# Designing an antibody Fv against 5-carboxymethyl-2-hydroxymuconate isomerase

The target is 5-carboxymethyl-2-hydroxymuconate isomerase from Alphaproteobacteria, or possibly one domain of it: MPNVTIYAPESLLAQPDETYETFLGTCNALCVDLIRAEPDKVHVIFVATGRHAIGRPGYIEVKLRAGGHRTRELMGEFMDKLDAAFRTAFGADVRIRCFAYEGEHIFARN

The starting Fv, numbered sequentially along each chain: VH: EVQLQQSGAELVKPGASVKLSCTSSGFNSPYYTAQWVKQRPEEGLEWIGRILARSGKIKYDPKFQGKATITVDTSSNTAYLQLNSLTSEDTALYYCTRLILDYDQLKLYWGQGTLVTVSA VL: DIQMTQSPASLSASVGETVTITCRASGNIGRFLSWFQQKQGKSPQLLVYSTSNLADGVPSRFSGSGSGTQYSLKINSLQPEDFGTYYCQHSYNSTRTFGGGTKLEIK

Computed backbone of the complex, before any changes:
């Protein structure tokens, strides 16, 4: 963790490789520098959605380990910057949800 | 601030090869695209190609396939353009660029250009 | 193999005038159209990306528009610093092709 999953219609995901690299760079910087993730623990993936939905075109779900430094204010800044990056790279509105879990409730294999 | 510094001018003979360099400062991440652009005297801009620094994936304009080789050394923040089998048509100013996303701004940085002169 | 046809090739205008430069793609490039400015003796600089988004620091007198295969750069109320050469470029499918350029000269 953090695990960042970006859901968007295939039409919105039809972008040049450069767009993905620059956006992934921002995602990595937000995870490592702002919320202090270990670089090897950052995962960012894209999932294409069907064309029938309610709500914003994009949805970003972040699952992360809770920590004292990941306050409401810091996570607000994280989400605001992630939203701005998505709008710049993909040109669309996005919903963002972050779910923080206590480490004792996280079971993982790498 | 991100800045790009290109290597100095080159005077070379037909048939030779040359390797140009472009070093960035102010950005310490491999999440960028390095590009090269050619401009012959009194002519327009020609896109040569780009490399994704992190993955090493390369794309060339078909006109430069076999003519140009783009590489990157992420540890020194340096991109390279090698030009082979030089002719008078290769005499041009060569620019390097870096494409970066700075949160809400797409940034494209340009080097100062390197003049390559191919002369018998 | 998308080709970019830029017009006009040159344009003379006075300070304070409004000008429009056009670019036509040989195939649909969607929003993947950028505009560049190159002043004499300087590197090119990005003006507009994704058809209509102004790059950082670009004055609001510049605007981009278009879709499909037809695109325009409009410069309202020309200033002395706006004279130079303008290029369009598509970025469709990870290849990039510049238009032939438009030289904007003071009248």
């Amino acid at each position: 963790m953090p695990n960042v999953t970006i859901y968007a219609p295939e039409s919105l995901l039809a972008q040049p490789d450069e767009t993905y690299e620059t956006f992934l760079g921002t995602c990595n910087a937000l995870c490592v520098d702002l919320i202090r993730a270990e670089p090897d623990k950052v995962h960012v993936i894209f999932v294409a959605t069907g064309r029938h939905a309610i709500g914003r075109p994009g949805y970003i779900e972040v699952k992360l380990r809770a920590g004292g430094h990941r306050t409401r204010e810091l996570m607000g800044e994280f989400m605001d910057k992630l939203d701005a990056a998505f709008r710049t790279a993909f040109g669309a509105d996005v919903r963002i949800r972050c779910f923080a879990y206590e480490g004792e409730h996280i079971f993982a294999r790498n | 601030e991100v800045q790009l510094q290109q290597s100095g001018a080159e005077l070379v003979k037909p048939g030779a090869s040359v390797k140009l360099s472009c070093t960035s400062s102010g950005f310490n991440s491999p999440y960028y695209t390095a590009q090269w652009v050619k401009q012959r005297p009194e002519e327009g801009l020609e896109w040569i190609g780009r490399i994704l620094a992190r993955s090493g994936k390369i794309k060339y304009d078909p006109k430069f396939q076999g003519k140009a080789t783009i590489t990157v050394d992420t540890s020194s923040n340096t991109a390279y353009l090698q030009l082979n089998s030089l002719t008078s048509e290769d005499t041009a100013l060569y620019y390097c660029t870096r494409l970066i996303l700075d949160y809400d701004q797409l940034k494209l940085y340009w080097g100062q250009g390197t003049l390559v002169t191919v002369s018998a | 193999d998308i080709q970019m046809t830029q017009s006009p090739a040159s344009l003379s205008a006075s300070v304070g005038e409004t000008v429009t430069i056009t670019c036509r793609a040989s195939g649909n490039i969607g929003r993947f159209l950028s505009w560049f400015q190159q002043k004499q003796g300087k590197s090119p600089q990005l003006l507009v990306y994704s058809t209509s988004n102004l790059a950082d620091g670009v004055p609001s007198r510049f605007s981009g528009s278009g879709s499909g295969t037809q695109y325009s750069l409009k410069i309202n109320s020309l200033q002395p610093e706006d004279f130079g050469t303008y290029y369009c470029q598509h970025s469709y499918n990870s290849t990039r092709t510049f238009g032939g350029g438009t030289k904007l000269e003071i009248k």

Every structure and every effect on binding here is a computed prediction, not a measurement.

## The light chain around P16

When introduced into this binder, L:S91L is predicted to improve binding. (H: and L: mark heavy and light chain residues, and target residues have no prefix.) In CDR-L3, serine and leucine both only graze P16, so direct contact explains little. Nearby, L:R96 gains a salt bridge to E18, while L:S94 loses its hydrogen bond to the D17 backbone. The bulkier leucine may change how the loop sits. This variant becomes the running best.

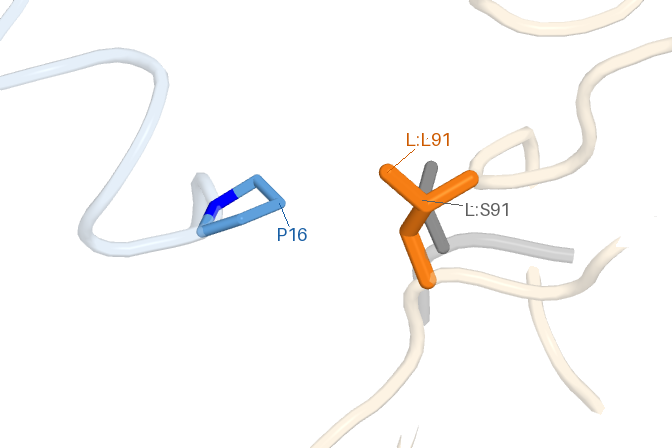
L:S91L beside P16, with the old side chain in gray, the new one in orange and target residues in blue. Dashes in these pictures mark polar contacts in a single prediction; a bond that most other predictions lack is treated as absent in the text.

The variant combining L:Y49H and L:S94N is modelled as binding more tightly than the running best. Framework position L:49 skims T88 either way. In CDR-L3, L:S94 has no stable contact, whereas asparagine rests against P16 and D17 and hydrogen bonds to the D17 backbone, although H:R50 gives up its salt bridges to D17 and E18. The amide's longer reach is a plausible cause, but the two replacements are not separated. Both are carried forward.

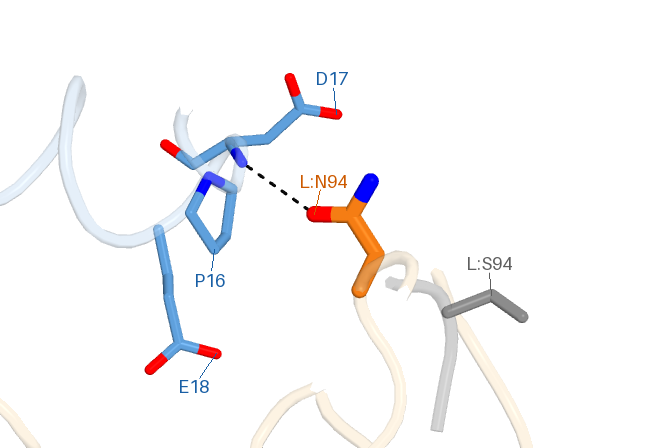
L:S94N near P16, D17 and E18, with the old binder overlaid on the new pose.

## The heavy chain along the helices

Under H:L52I with H:K57L, the predicted interaction is essentially unaffected. In CDR-H2, isoleucine keeps leucine's contacts with D17 and E21 but loses E18, and H:R54 adds packing against E21. H:57 only brushes D17 as lysine or leucine, which suggests that its charge contributes little. The running best stays.

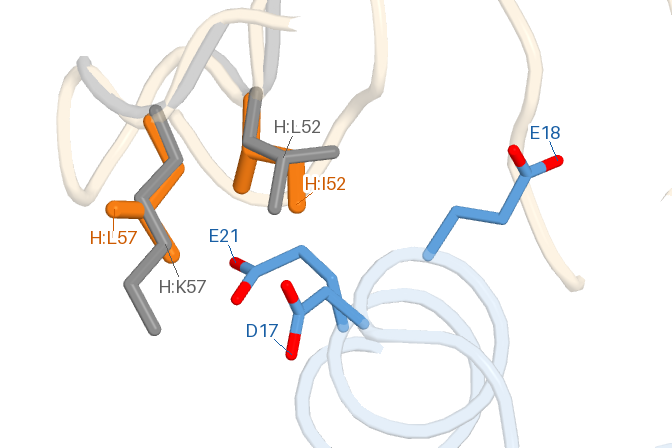
H:L52I and H:K57L with D17, E18 and E21.

One would expect H:Y31W with H:L101E to bind more weakly than the running best. In CDR-H1, tryptophan covers L24, G25 and N28 just as tyrosine does. In CDR-H3, H:L101 lies against T22, T26, A85 and T88, its backbone hydrogen bonded to T26. Glutamate touches T22 and G25 and bonds to T26, but leaves A85 and T88, and H:D104 also loses A84 and T88. A charge probably suits this patch of methyl groups poorly, though the tryptophan may share the blame.

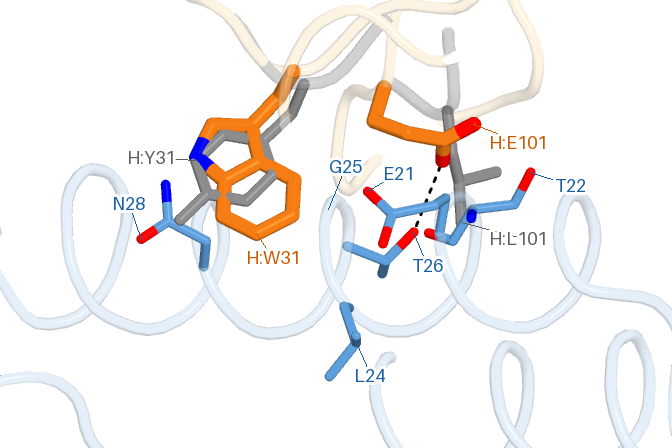
H:L101E and H:Y31W near T22, L24, G25, T26 and N28, with the old binder overlaid on the new pose.

Introducing H:Y31G, H:L101Y and L:L91F together is predicted to impair binding severely. The complex has no reliable pose, so the new contacts cannot be read. Glycine removes the ring that covers L24, G25 and N28, while larger aromatics replace the leucine between T22 and A85 and the one now resting on P16 and E18. Lost packing and crowding are both possible causes.

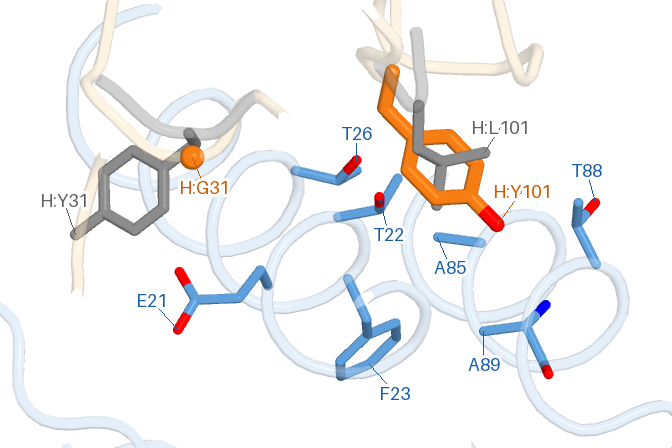
H:L101Y and H:Y31G with T22, F23, T26, A85 and T88.

The H:L99Y and L:S50T variant is modelled as binding far less tightly than the running best. H:L99 in CDR-H3 sits against T22, but tyrosine only grazes E18 and T22. In CDR-L2, threonine loses serine's faint touch on T88. H:D104 also leaves A84, and L:R31 lets go of A89 and F90. The ring may fit poorly enough to shift the binder, although neither replacement is tested alone.

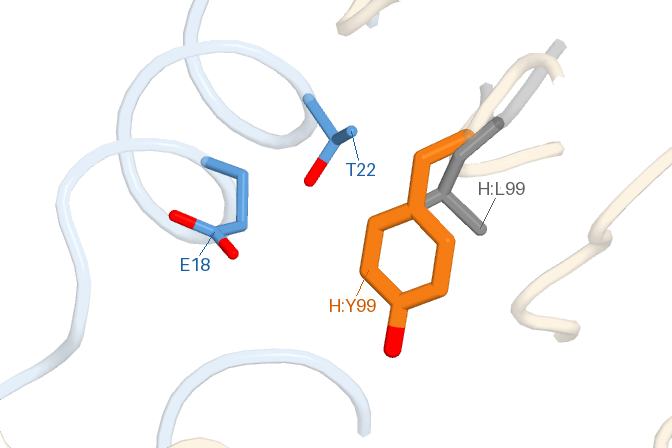
H:L99Y beside E18 and T22.

With H:L101V, L:R31G and L:N94I, the computed interaction is strongly disfavoured. The shorter valine keeps only T22. Glycine in CDR-L1 loses arginine's hydrogen bond to the A89 backbone and its packing on F90. Isoleucine has no amide to offer the D17 backbone and makes no lasting contact. H:R50 regains its salt bridges to D17 and E18, but these apparently cannot offset such scattered losses.

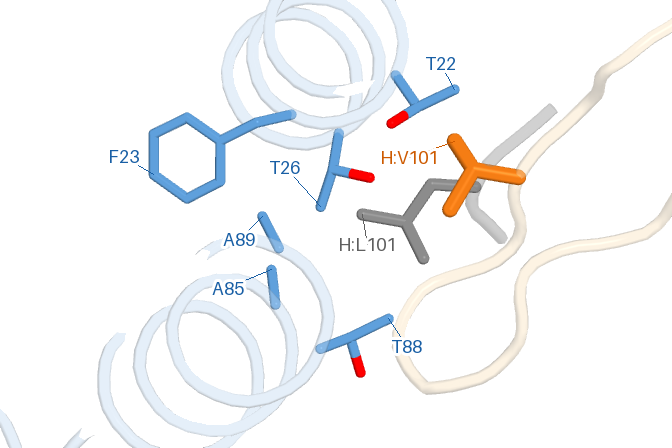
H:L101V with T22, F23, T26, A85, T88 and A89.

One would expect H:L52F with H:Y103R to bind much more weakly. Phenylalanine touches D17, E18 and E21, as leucine does. In CDR-H3, however, H:Y103 lies against L30 and K81, and arginine finds no stable partner. H:L101 also slips off T22, T26 and A85. A positive charge beside a leucine and a lysine is the likelier problem, though an effect of the phenylalanine cannot be excluded.

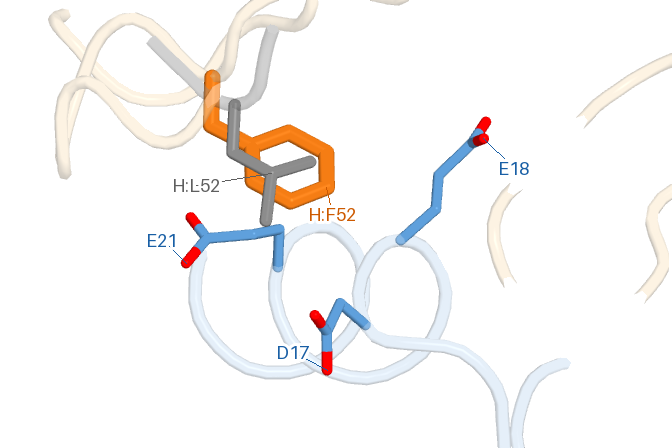
H:L52F with D17, E18 and E21.

On its own, H:L101N is predicted to impair binding. Asparagine is close to leucine in size and hydrogen bonds to T26, but it loses the packing on T22, T26, A85 and T88. H:D104 again detaches from A84 and T88. This single replacement suggests that the site needs leucine's nonpolar shape, which fits the poorer variants carrying glutamate, tyrosine or valine here.

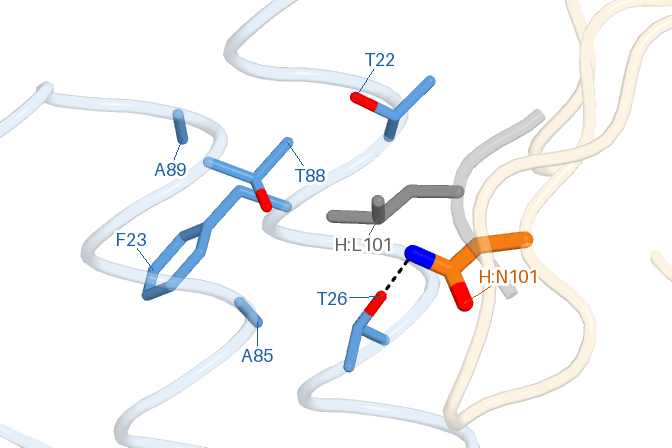
H:L101N with T22, F23, T26, A85, T88 and A89.

## The acidic patch at D17, E18 and E21

The variant with L:L91S and L:N94S, which restores both starting serines, is modelled as binding less tightly than the running best. L:S91 barely reaches P16, where leucine packs on P16 and E18. L:S94 hydrogen bonds to E18 and the D17 backbone but lacks asparagine's packing. The E18 salt bridge passes from L:R96 to H:R50. Hydrogen bonds alone seem a poor substitute for a close fit around P16.

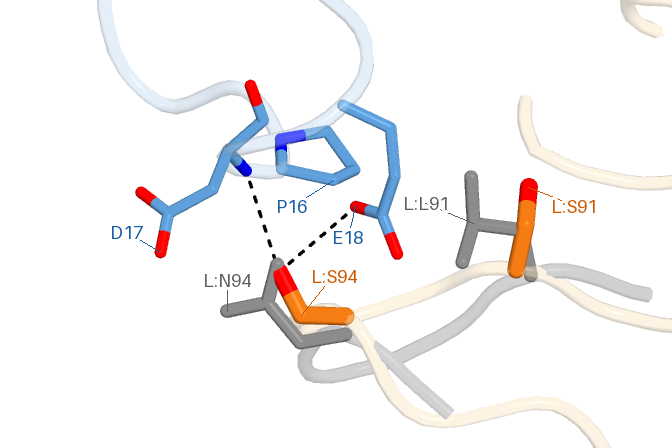
L:N94S and L:L91S with P16, D17 and E18.

Under H:L52E, the predicted interaction is disfavoured. Leucine spans D17, E18 and E21, while glutamate keeps only E21 and puts a negative charge close to that residue's own. Repulsion and lost packing are the likely costs. A new hydrogen bond from H:Q35 to E18 and a salt bridge from H:R50 to D17 do not appear to cover them.

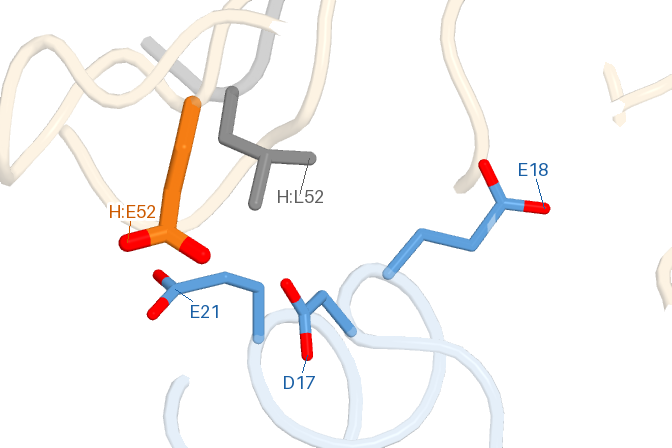
H:L52E facing D17, E18 and E21.

One would expect H:L52I alone to bind about as tightly as the running best. Isoleucine again holds D17 and E21 without E18, and H:R54 again settles against E21. The position seems to accept either aliphatic shape, and the similar result with and without H:K57L suggests that replacement matters little too. Leucine stays.

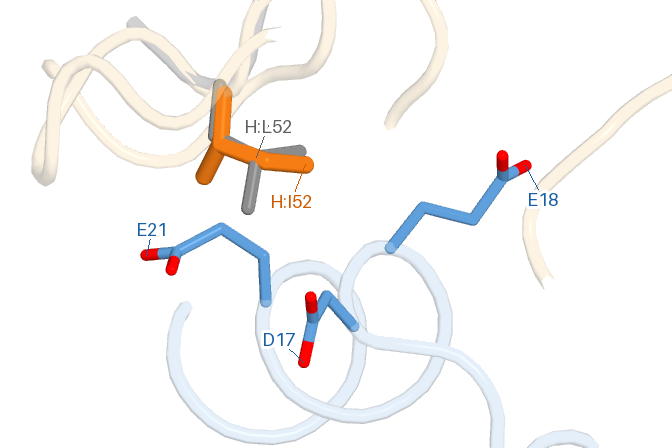
H:L52I with D17, E18 and E21.

When introduced into this binder, H:R50H is predicted to leave binding about the same. In the running best, this CDR-H2 arginine only skims D17 and E18, and histidine skims E18 alone. With L:R96 already pairing with E18, there is probably little to lose. H:L52 lifts off E18 and H:D104 off A84 at no clear cost, and the replacement is not kept.

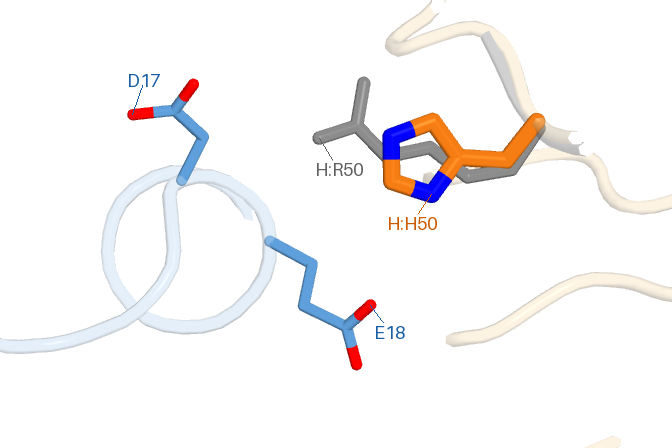
H:R50H near D17 and E18.

## CDR-L1 and the other loops around P16 and E18

The variant with L:F32A, L:H49S and L:R96H is modelled as binding far less tightly. In CDR-L1, phenylalanine packs on P16, which alanine hardly reaches. Serine loses the faint contact of L:H49 with T88. In CDR-L3, histidine touches and hydrogen bonds to E18 but does not reproduce arginine's salt bridge, which H:R50 takes over. Uncovering the proline and weakening the charge at L:96 may both contribute.

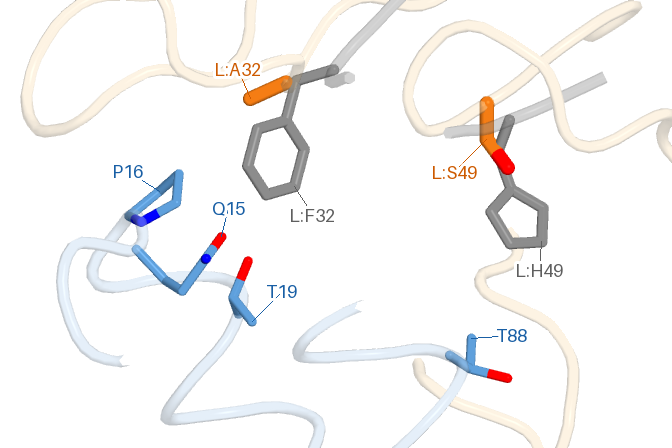
L:F32A and L:H49S with Q15, P16, T19 and T88.

With L:F32Y, L:L91T and L:N94S, the computed interaction is disfavoured. Tyrosine keeps P16, adds packing on Q15, and hydrogen bonds to Q15 and the A14 backbone. But threonine only grazes P16, and serine makes no stable contact. As with the paired serines earlier, smaller residues at L:91 and L:94 probably loosen the fit, so the tyrosine's own effect remains unknown.

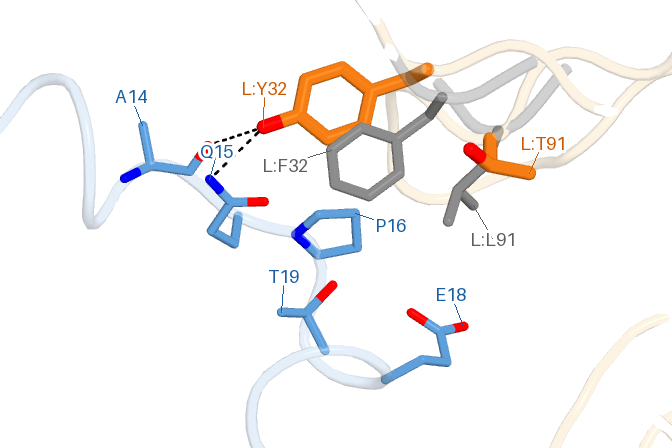
L:F32Y and L:L91T with A14, Q15, P16, E18 and T19.

One would expect H:L99S, L:R31H and L:L91H together to bind much more weakly. Serine barely reaches T22, where leucine packs. L:H31 trades arginine's hold on A89 and F90 for glancing touches on Q15, A89, F90 and G91. L:H91 leaves E18 and only brushes P16. Replacing both leucines with polar residues is a plausible cause, though the individual effects cannot be told apart.

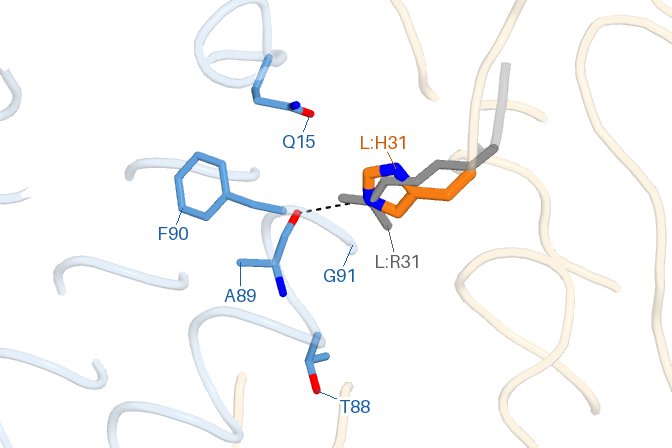
L:R31H near Q15, T88, A89, F90 and G91.

Introducing H:Y31F, H:T33V and L:F32L is predicted to improve binding. Phenylalanine keeps L24, G25 and N28, so tyrosine's hydroxyl seems unnecessary. In CDR-H1, valine packs against E18, which threonine barely reaches, and L:L32 maintains the contact with P16. H:R54 adds packing on E21, while L:R31 loses A89 and F90, suggesting those contacts are dispensable. Closer nonpolar packing may explain the gain, but no single replacement can be credited. All three are kept.

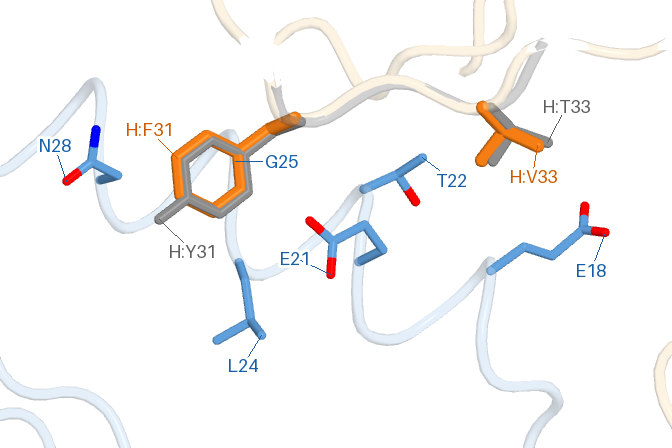
H:Y31F and H:T33V with E18, E21, T22, L24, G25 and N28.

## The whole interface

The best design carries H:Y31F, H:T33V, L:F32L, L:Y49H, L:S91L and L:S94N. It has a confidently modelled interface and is predicted to bind far better than the starting Fv.

Its sequence is: VH: EVQLQQSGAELVKPGASVKLSCTSSGFNSPFYVAQWVKQRPEEGLEWIGRILARSGKIKYDPKFQGKATITVDTSSNTAYLQLNSLTSEDTALYYCTRLILDYDQLKLYWGQGTLVTVSA VL: DIQMTQSPASLSASVGETVTITCRASGNIGRLLSWFQQKQGKSPQLLVHSTSNLADGVPSRFSGSGSGTQYSLKINSLQPEDFGTYYCQHLYNNTRTFGGGTKLEIK

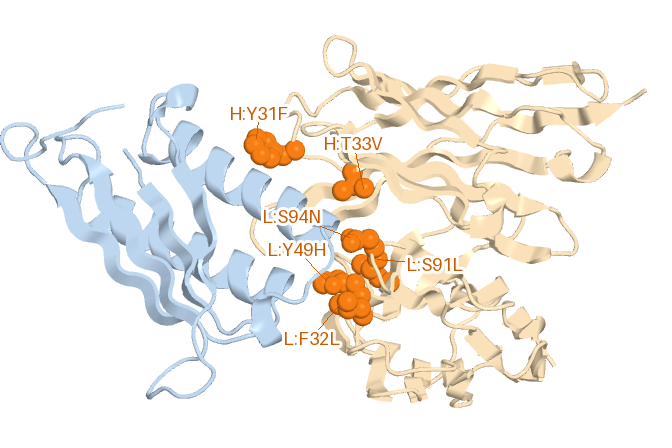
The final complex, with the target in pale blue, the binder in pale orange and side chains that differ from the start as orange spheres.

## What this target wants from a binder

Along the helices, the predictions favour nonpolar packing. The clearest case is leucine at H:101, lying against T22, F23, A85 and T88 with its backbone bonded to T26. Around it, H:L99 rests on T22, H:Y103 on L30 and K81, and H:D104 on A84 and T88. An aromatic ring at H:31 covers L24, G25 and N28.

Around P16, they favour leucine at L:91, asparagine at L:94 to reach the D17 backbone, and a sizeable hydrophobic side chain at L:32. Even the acidic patch is held largely by packing, from leucine or isoleucine at H:52 and valine at H:33, with L:R96 pairing with E18 and H:R54 with E21. H:50 and H:57 appear more tolerant.

The predictions argue most directly against a negative charge at H:52, a polar side chain at H:101 and serine at L:91. Evidence from combined replacements also cautions against changing H:L99, H:Y103 or L:R96, and against shrinking H:31 or L:32 to glycine or alanine. Extra hydrogen bonds and salt bridges appear in several variants predicted to be weaker, so they are best added only where the packing is preserved.